# Mutating a nanobody against a Bacillaceae AIG2-like protein

A lone histidine, on a loop of the target, faces a pair of binder tyrosines at this site. The target is a gamma-glutamylcyclotransferase AIG2-like domain-containing protein from Bacillaceae, and the binder is a nanobody. Nothing here is measured: structures and binding effects alike are computational predictions.

Target sequence: MKFKSKKCYLVYGIAANHLNAKEANYALNSWIKNQRLGKIIYHEHFASKPLGGIAIFEVTSQQQLDELITEPNKEDSFLYGWDLNYHPLIHSTNTERFIYQVQYTLSSYRGLKMEYVLED

Starting nanobody: QVQLVESGGGLAKPGGSLRLSCVATGTTFKIDIMGWYRQAPGKDRELVAEIYRGGRTYYADSVKGRFTISRDDAKNAVYLQMSDLKSEDTAVYYCNIRILQPTPYSRRFEQYWGQGTRVTVSS

Folding the sequences together gives this model.
């Protein structure tokens, strides 16, 4: 049992160019079912271009984190050909603060201005 | 410095064939994804075909069954065999390659474009 091994990571993905919206959503939905990546706690599909989505995983070991980062490099991965960014999140039991972290992170990828109001 | 040299464009009649070639130089890295895009006058650039290092291929619906993409990793080359050409295939065709640049917190492809080769299909 690892003490304090539970961490949250946001995966921000831009879909491979050959995918349409249905195919991109299917790929992400299939990818997040892989239990070796950690526990999926949230995902969302982008409603407009660029196609893609986000996924938030709880990971409890470095092995899960390494698999989360390296699995899309496999040629048979559902996310092969996707551009991916992995962003650590501060684990918070306050739902409002956690959601704001996600929104703040997403705004940096969209070029949107947001005020950061969370305190550590 | 990575450079892409395209060839094989030109004039064709409807029902005819052309073979596009693209050779990448200036890199020692394995190329993960190679492909062809096209842009007709007044339209956005669109994907025509891609081929992945493992050999998987993807085609636009408009070219399936008529176009075949292939690659030669020893030459760092990608090819597009175009058959049963139609007037709507008239466009500038661009070679694209993508090389994976992973870091601890990202997996992004660095991509490179050719200058384009013109394909004209007219009766």
């Amino acid at each position: 049992m690892k003490f304090k091994s539970k961490k949250c990571y946001l995966v921000y993905g831009i879909a491979a160019n050959h995918l349409n919206a249905k195919e991109a959503n299917y790929a992400l939905n299939s990818w997040i079912k892989n239990q070796r990546l950690g526990k999926i706690i949230y995902h969302e599909h982008f409603a407009s271009k660029p196609l893609g989505g986000i996924a938030i995983f709880e990971v409890t070991s470095q092995q899960q984190l390494d698999e989360l980062i390296t699995e899309p490099n496999k040629e048979d991965s559902f996310l092969y050909g996707w551009d991916l960014n992995y962003h650590p999140l501060i684990h918070s039991t306050n739902t409002e603060r956690f959601i704001y972290q996600v929104q703040y992170t997403l705004s940096s990828y969209r070029g949107l201005k947001m005020e950061y109001v969370l305190e550590d | 410095q990575v450079q892409l040299v395209e060839s094989g464009g030109g004039l064709a009649k409807p029902g005819g064939s052309l073979r596009l070639s693209c050779v990448a130089t200036g890199t020692t890295f394995k190329i993960d994804i190679m492909g062809w895009y096209r842009q007709a006058p007044g339209k956005d650039r669109e994907l025509v075909a891609e081929i992945y290092r493992g050999g998987r291929t993807y085609y636009a619906d408009s070219v399936k069954g008529r176009f075949t993409i292939s690659r030669d990793d020893a030459k760092n080359a990608v090819y597009l065999q175009m058959s049963d050409l139609k007037s709507e295939d008239t466009a500038v065709y661009y070679c694209n390659i993508r090389i994976l640049q992973p870091t601890p917190y990202s997996r992004r492809f660095e991509q490179y474009w050719g200058q384009g080769t013109r394909v004209t299909v007219s009766s």

Numbering runs sequentially along each chain, with no antibody scheme. Mutations are always in the binder, and each variant is compared with the parent sequence, meaning the best design so far.

## Y52R and R56H

In CDR2, Y52 hydrogen-bonds to target H18 and rests against both it and Y80, while R56 hydrogen-bonds to the backbone of target E75. With Y52R and R56H, binding is probably far looser than the parent's. The model cannot place this variant reliably. Losing an aromatic surface and arginine's reach together may be too much.

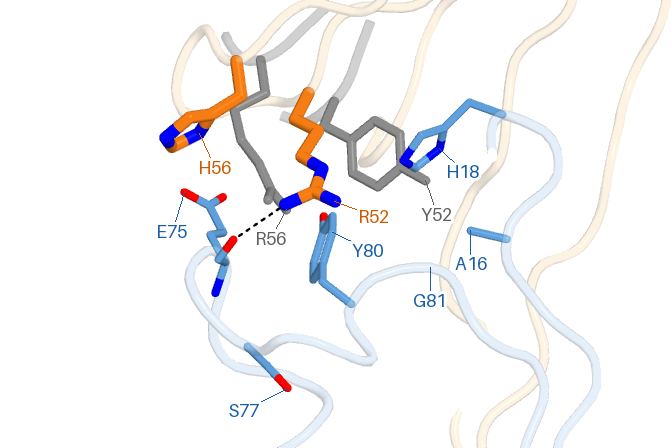
Y52R and R56H near target H18, E75 and Y80, with old side chains gray, new ones orange and target residues blue. These views use one predicted model apiece and draw its polar contacts as dashes; a bond that most other predictions lack is treated as absent in the text.

## E50N and G54D

In CDR2, E50 grazes target N17 and H18, and G54 grazes E75. Judged against the parent, E50N with G54D confers greatly diminished predicted binding. No dependable pose emerges. An aspartate beside target E75 could be repelled, though E50N may also contribute.

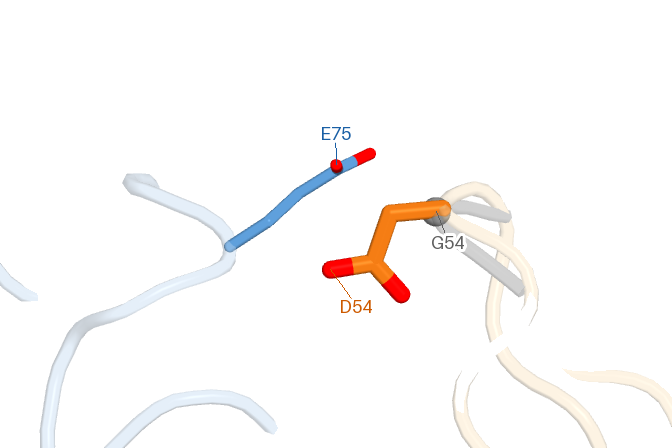
G54D beside target E75, laid onto the parent's pose.

## R53L and Y58L

R53 in CDR2 lightly brushes target E75 and Y80, and Y58 lies against H18. For the R53L and Y58L variant, predicted affinity falls. Its placement is uncertain. Removing a positive charge near target E75 is a plausible cost, but the two effects cannot be separated.

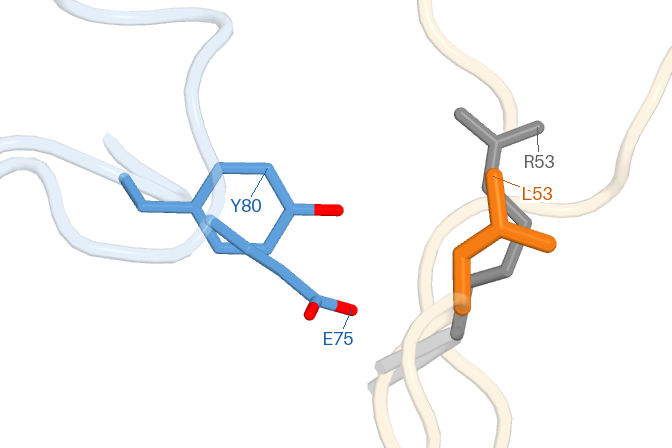
R53L near target E75 and Y80.

## D32G, Y52F, R53K and R107P

D32 in CDR1 skims target Y80, while Y52 and R53 sit near target H18 and E75. R107 in CDR3 contacts target P72, N73 and W82 and pairs its backbone with L84. Adding D32G, Y52F, R53K and R107P should make binding much weaker. The modelled complex is unreliable. Proline lacks a backbone NH, so it may disrupt the strand pairing.

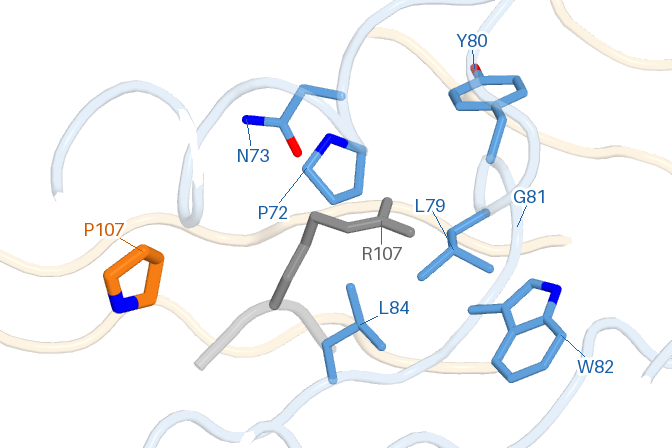
R107P laid onto the parent's pose, near target P72, N73, W82 and L84.

## G54L and R107M

G54 sits at the edge of target E75, and R107 reaches across P72, N73 and L84. Introduced into the parent, G54L and R107M produce a large predicted loss in binding, with no trustworthy pose. Both put hydrophobic side chains near polar target groups, which may be the trouble.

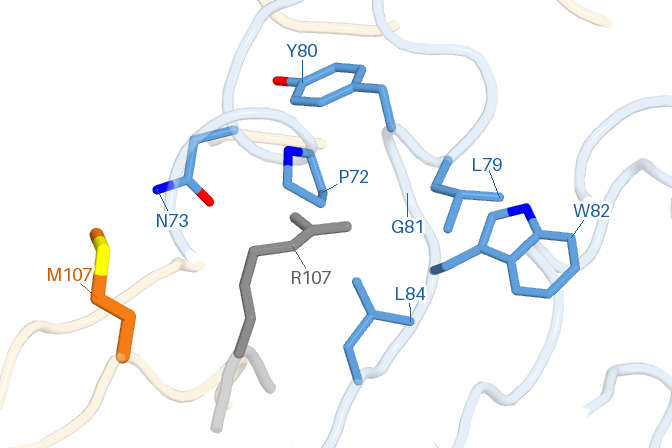
R107M laid onto the parent's pose, near target P72, N73, W82 and L84.

## R98H and Y105D

In CDR3, R98 hydrogen-bonds to target N17, while Y105 leans on target Y9 and pairs its backbone with Y86. R98H with Y105D renders the binder far less potent in the prediction. The docking is unresolved. Histidine may fall short of target N17, and aspartate is a poor strand former.

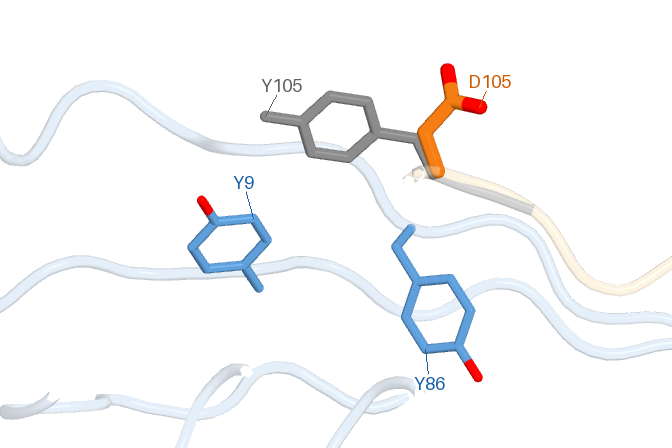
Y105D near target Y9 and Y86.

## Y52M and Y58K

These two CDR2 tyrosines both contact target H18. With Y52M and Y58K, binding is probably much looser than the parent's. No clear binding mode appears. Two flexible chains may cradle the histidine less well than rings do.

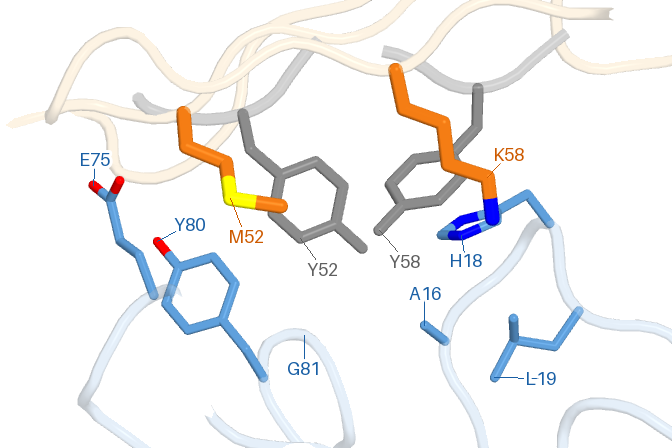
Y52M and Y58K around target H18, with E75 and Y80 nearby.

## D32L and L100T

D32 only brushes target Y80, as CDR3's L100 does target N73. Against the parent, D32L with L100T confers sharply diminished predicted binding. The pose is uncertain, and such faint original contacts do not explain the loss.

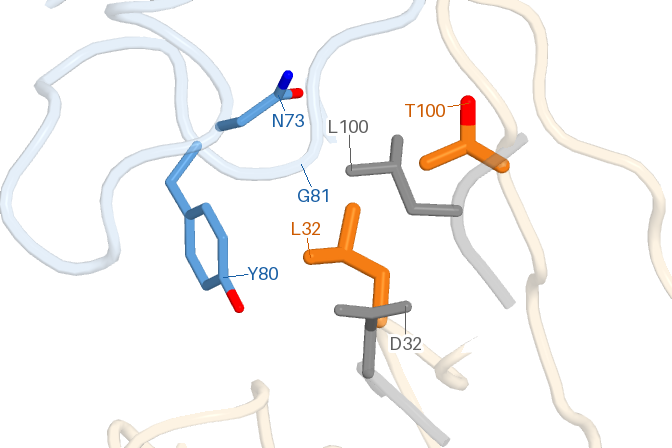
D32L and L100T near target N73, Y80 and G81.

## Y58D, R98S, R108K and F109I

Y58 contacts target H18, and R98 and R108 hydrogen-bond to target N17 and N85, respectively. F109 covers target G81 and bonds through its backbone to D83. For the Y58D, R98S, R108K and F109I variant, predicted affinity falls steeply. The model finds no convincing placement, perhaps because several contacts are disturbed at once.

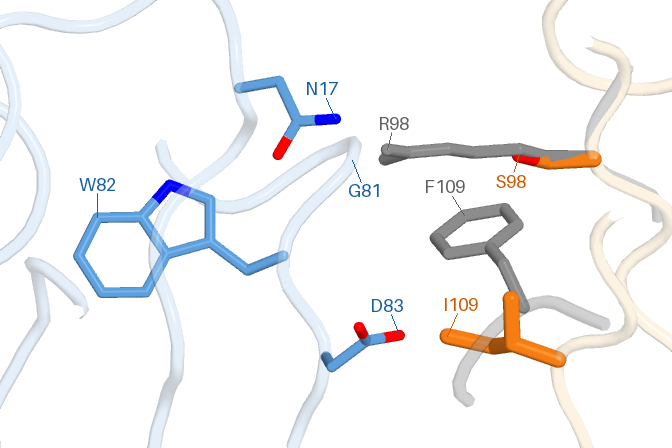
F109I and R98S laid onto the parent's pose, near target N17, G81, W82 and D83.

## R56F and Y105R

R56 bonds to the backbone of target E75, and Y105 sits by target Y9 and Y86. Adding R56F and Y105R should make binding far weaker. Again the pose is unreliable. Phenylalanine cannot donate arginine's hydrogen bond, and position 105 loses its ring, so either could be responsible.

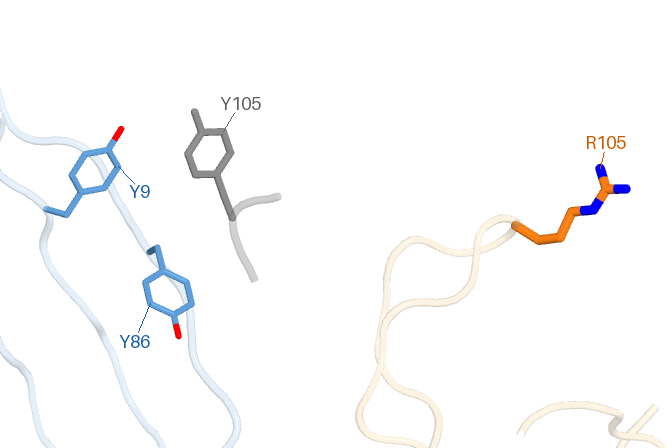
Y105R laid onto the parent's pose, near target Y9 and Y86.

## Y58F and P102K

Y58 rests on target H18, while P102 in CDR3 has no lasting target contact. Introduced into the parent, Y58F and P102K produce a predicted gain in binding. This variant becomes the parent sequence.

F58 still contacts target H18, suggesting the hydroxyl is dispensable, and K102 grazes target N73. Elsewhere, F109 gains contact with target W82, and Y52 stops packing against H18 but keeps its hydrogen bond. Lysine may suit this acidic neighborhood or let the loop resettle, but neither mutation is tested alone.

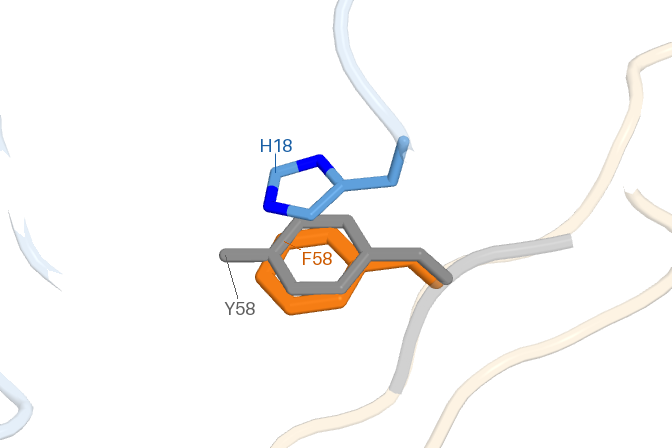
Y58F beside target H18.

## D32L and Y52P

D32 skims target Y80, while Y52 lies against it and hydrogen-bonds to H18. D32L with Y52P renders the binder much less potent, as modelled, and leaves it without a credible pose. Proline removes the ring and could distort CDR2, although D32L also appears in an earlier losing pair.

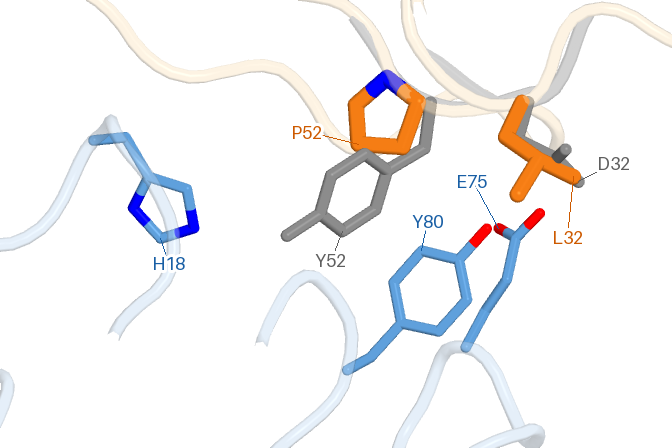
Y52P and D32L laid onto the parent's pose, near target H18, E75 and Y80.

## G54K and Q111A

In the current parent, G54 makes a backbone hydrogen bond to target E75, and Q111 in CDR3 brushes target N17. With G54K and Q111A, binding is probably tighter, and both mutations carry forward.

K54 keeps the backbone bond and adds side-chain contact with target E75, to which R53 now also bonds through its backbone. A111 makes no persistent contact. A positive charge near glutamate plausibly helps, consistent with the losing aspartate and leucine variants, but Q111A may share the credit.

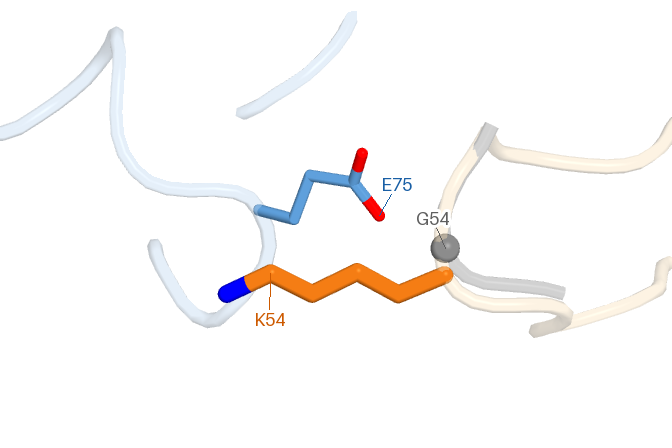
G54K beside target E75.

## D32N, Y52F, R98H and Y105D

D32 and Y52 keep their contacts around target Y80 and H18. R98 now forms a salt bridge with target D83, and Y105 pairs with the backbone of Y86. Judged against the parent, D32N, Y52F, R98H and Y105D confer greatly diminished predicted binding. No pose is well supported. The salt bridge is probably lost, and R98H with Y105D already fares badly as a pair.

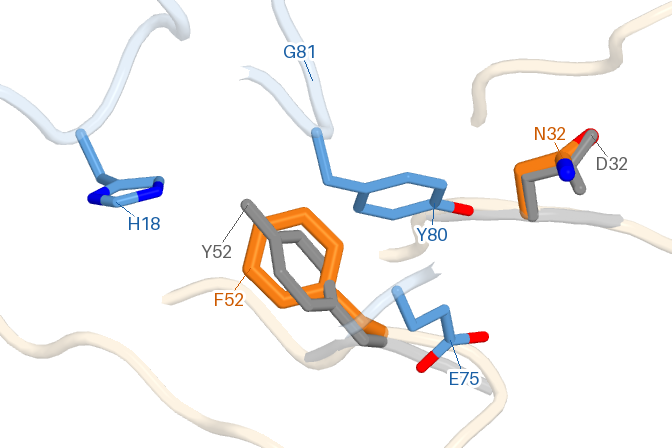
Y52F and D32N laid onto the parent's pose, near target H18, E75, Y80 and G81.

## D32N, F58L, R107S and R108I

D32 grazes target Y80, F58 contacts H18, and R108 lies against D83. R107 hydrogen-bonds to target P72, N73 and W82 and pairs with the backbone of L84. For the D32N, F58L, R107S and R108I variant, predicted affinity rises, and all four are kept.

N32, L58 and I108 retain their predecessors' contacts. S107 gives up target P72 and W82 but holds the N73 bond and L84 pairing. Its hydroxyl offers what proline and methionine lack, and isoleucine at 108 may favor the strand shape. Elsewhere, binder Y37, Y52 and L100 gain packing against target N17, E75 and N73, respectively. Binder Y37 and Y52 lose their hydrogen bonds, and S106 leaves target N85. No single mutation can be credited, though D32N and leucine at 58 are evidently tolerated here despite appearing in earlier losses.

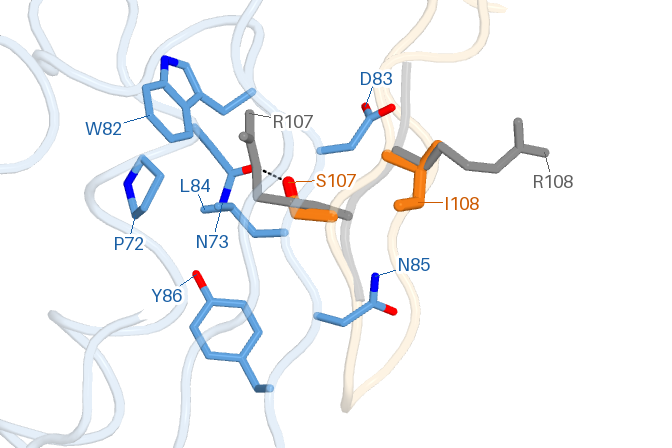
R107S and R108I along target D83 to Y86, with P72, N73 and W82 nearby.

## The best design

That last variant is the best overall, with a confidently modelled interface and predicted binding far better than the starting design's. It carries D32N, G54K, Y58L, P102K, R107S, R108I and Q111A.

Final sequence: QVQLVESGGGLAKPGGSLRLSCVATGTTFKINIMGWYRQAPGKDRELVAEIYRKGRTLYADSVKGRFTISRDDAKNAVYLQMSDLKSEDTAVYYCNIRILQKTPYSSIFEAYWGQGTRVTVSS

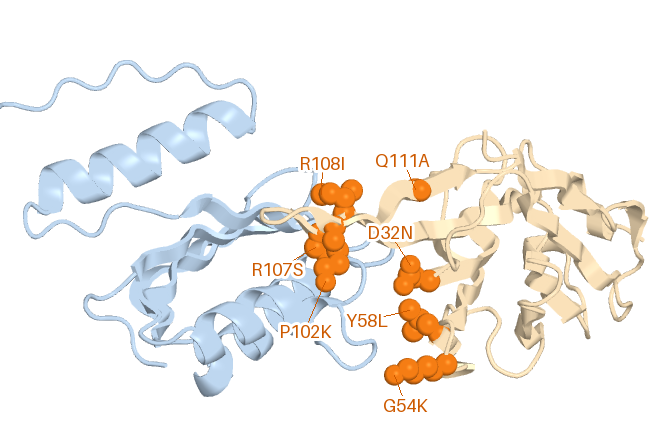
The final complex, with the target pale blue, the binder pale orange and side chains that differ from the start as orange spheres.

## What this target wants

The predictions favor a CDR3 that pairs with the target's strand, through the backbones of binder positions 105, 107 and 109 meeting target Y86, L84 and D83. The preferred side chains are aromatic at 105 and 109, a hydrogen-bonding one such as serine at 107 for target N73, and isoleucine at 108. Binder L100 and K102 also lean on that asparagine.

Around target E75, the predictions favor basic residues at binder positions 53, 54 and 56. Target H18 suits hydrophobic neighbors, L47 and leucine or phenylalanine at 58, with a hydrogen bond from E50. Binder Y37 covers target N17, while I33, Y52 and F109 surround target Y80.

Keep Y52, R56, R98 and Y105, since every variant replacing one has much weaker predicted binding. Avoid proline in the paired strand, acid beside target E75 and charge at binder position 58. These warnings are inferences, because every mutation is tested in combination.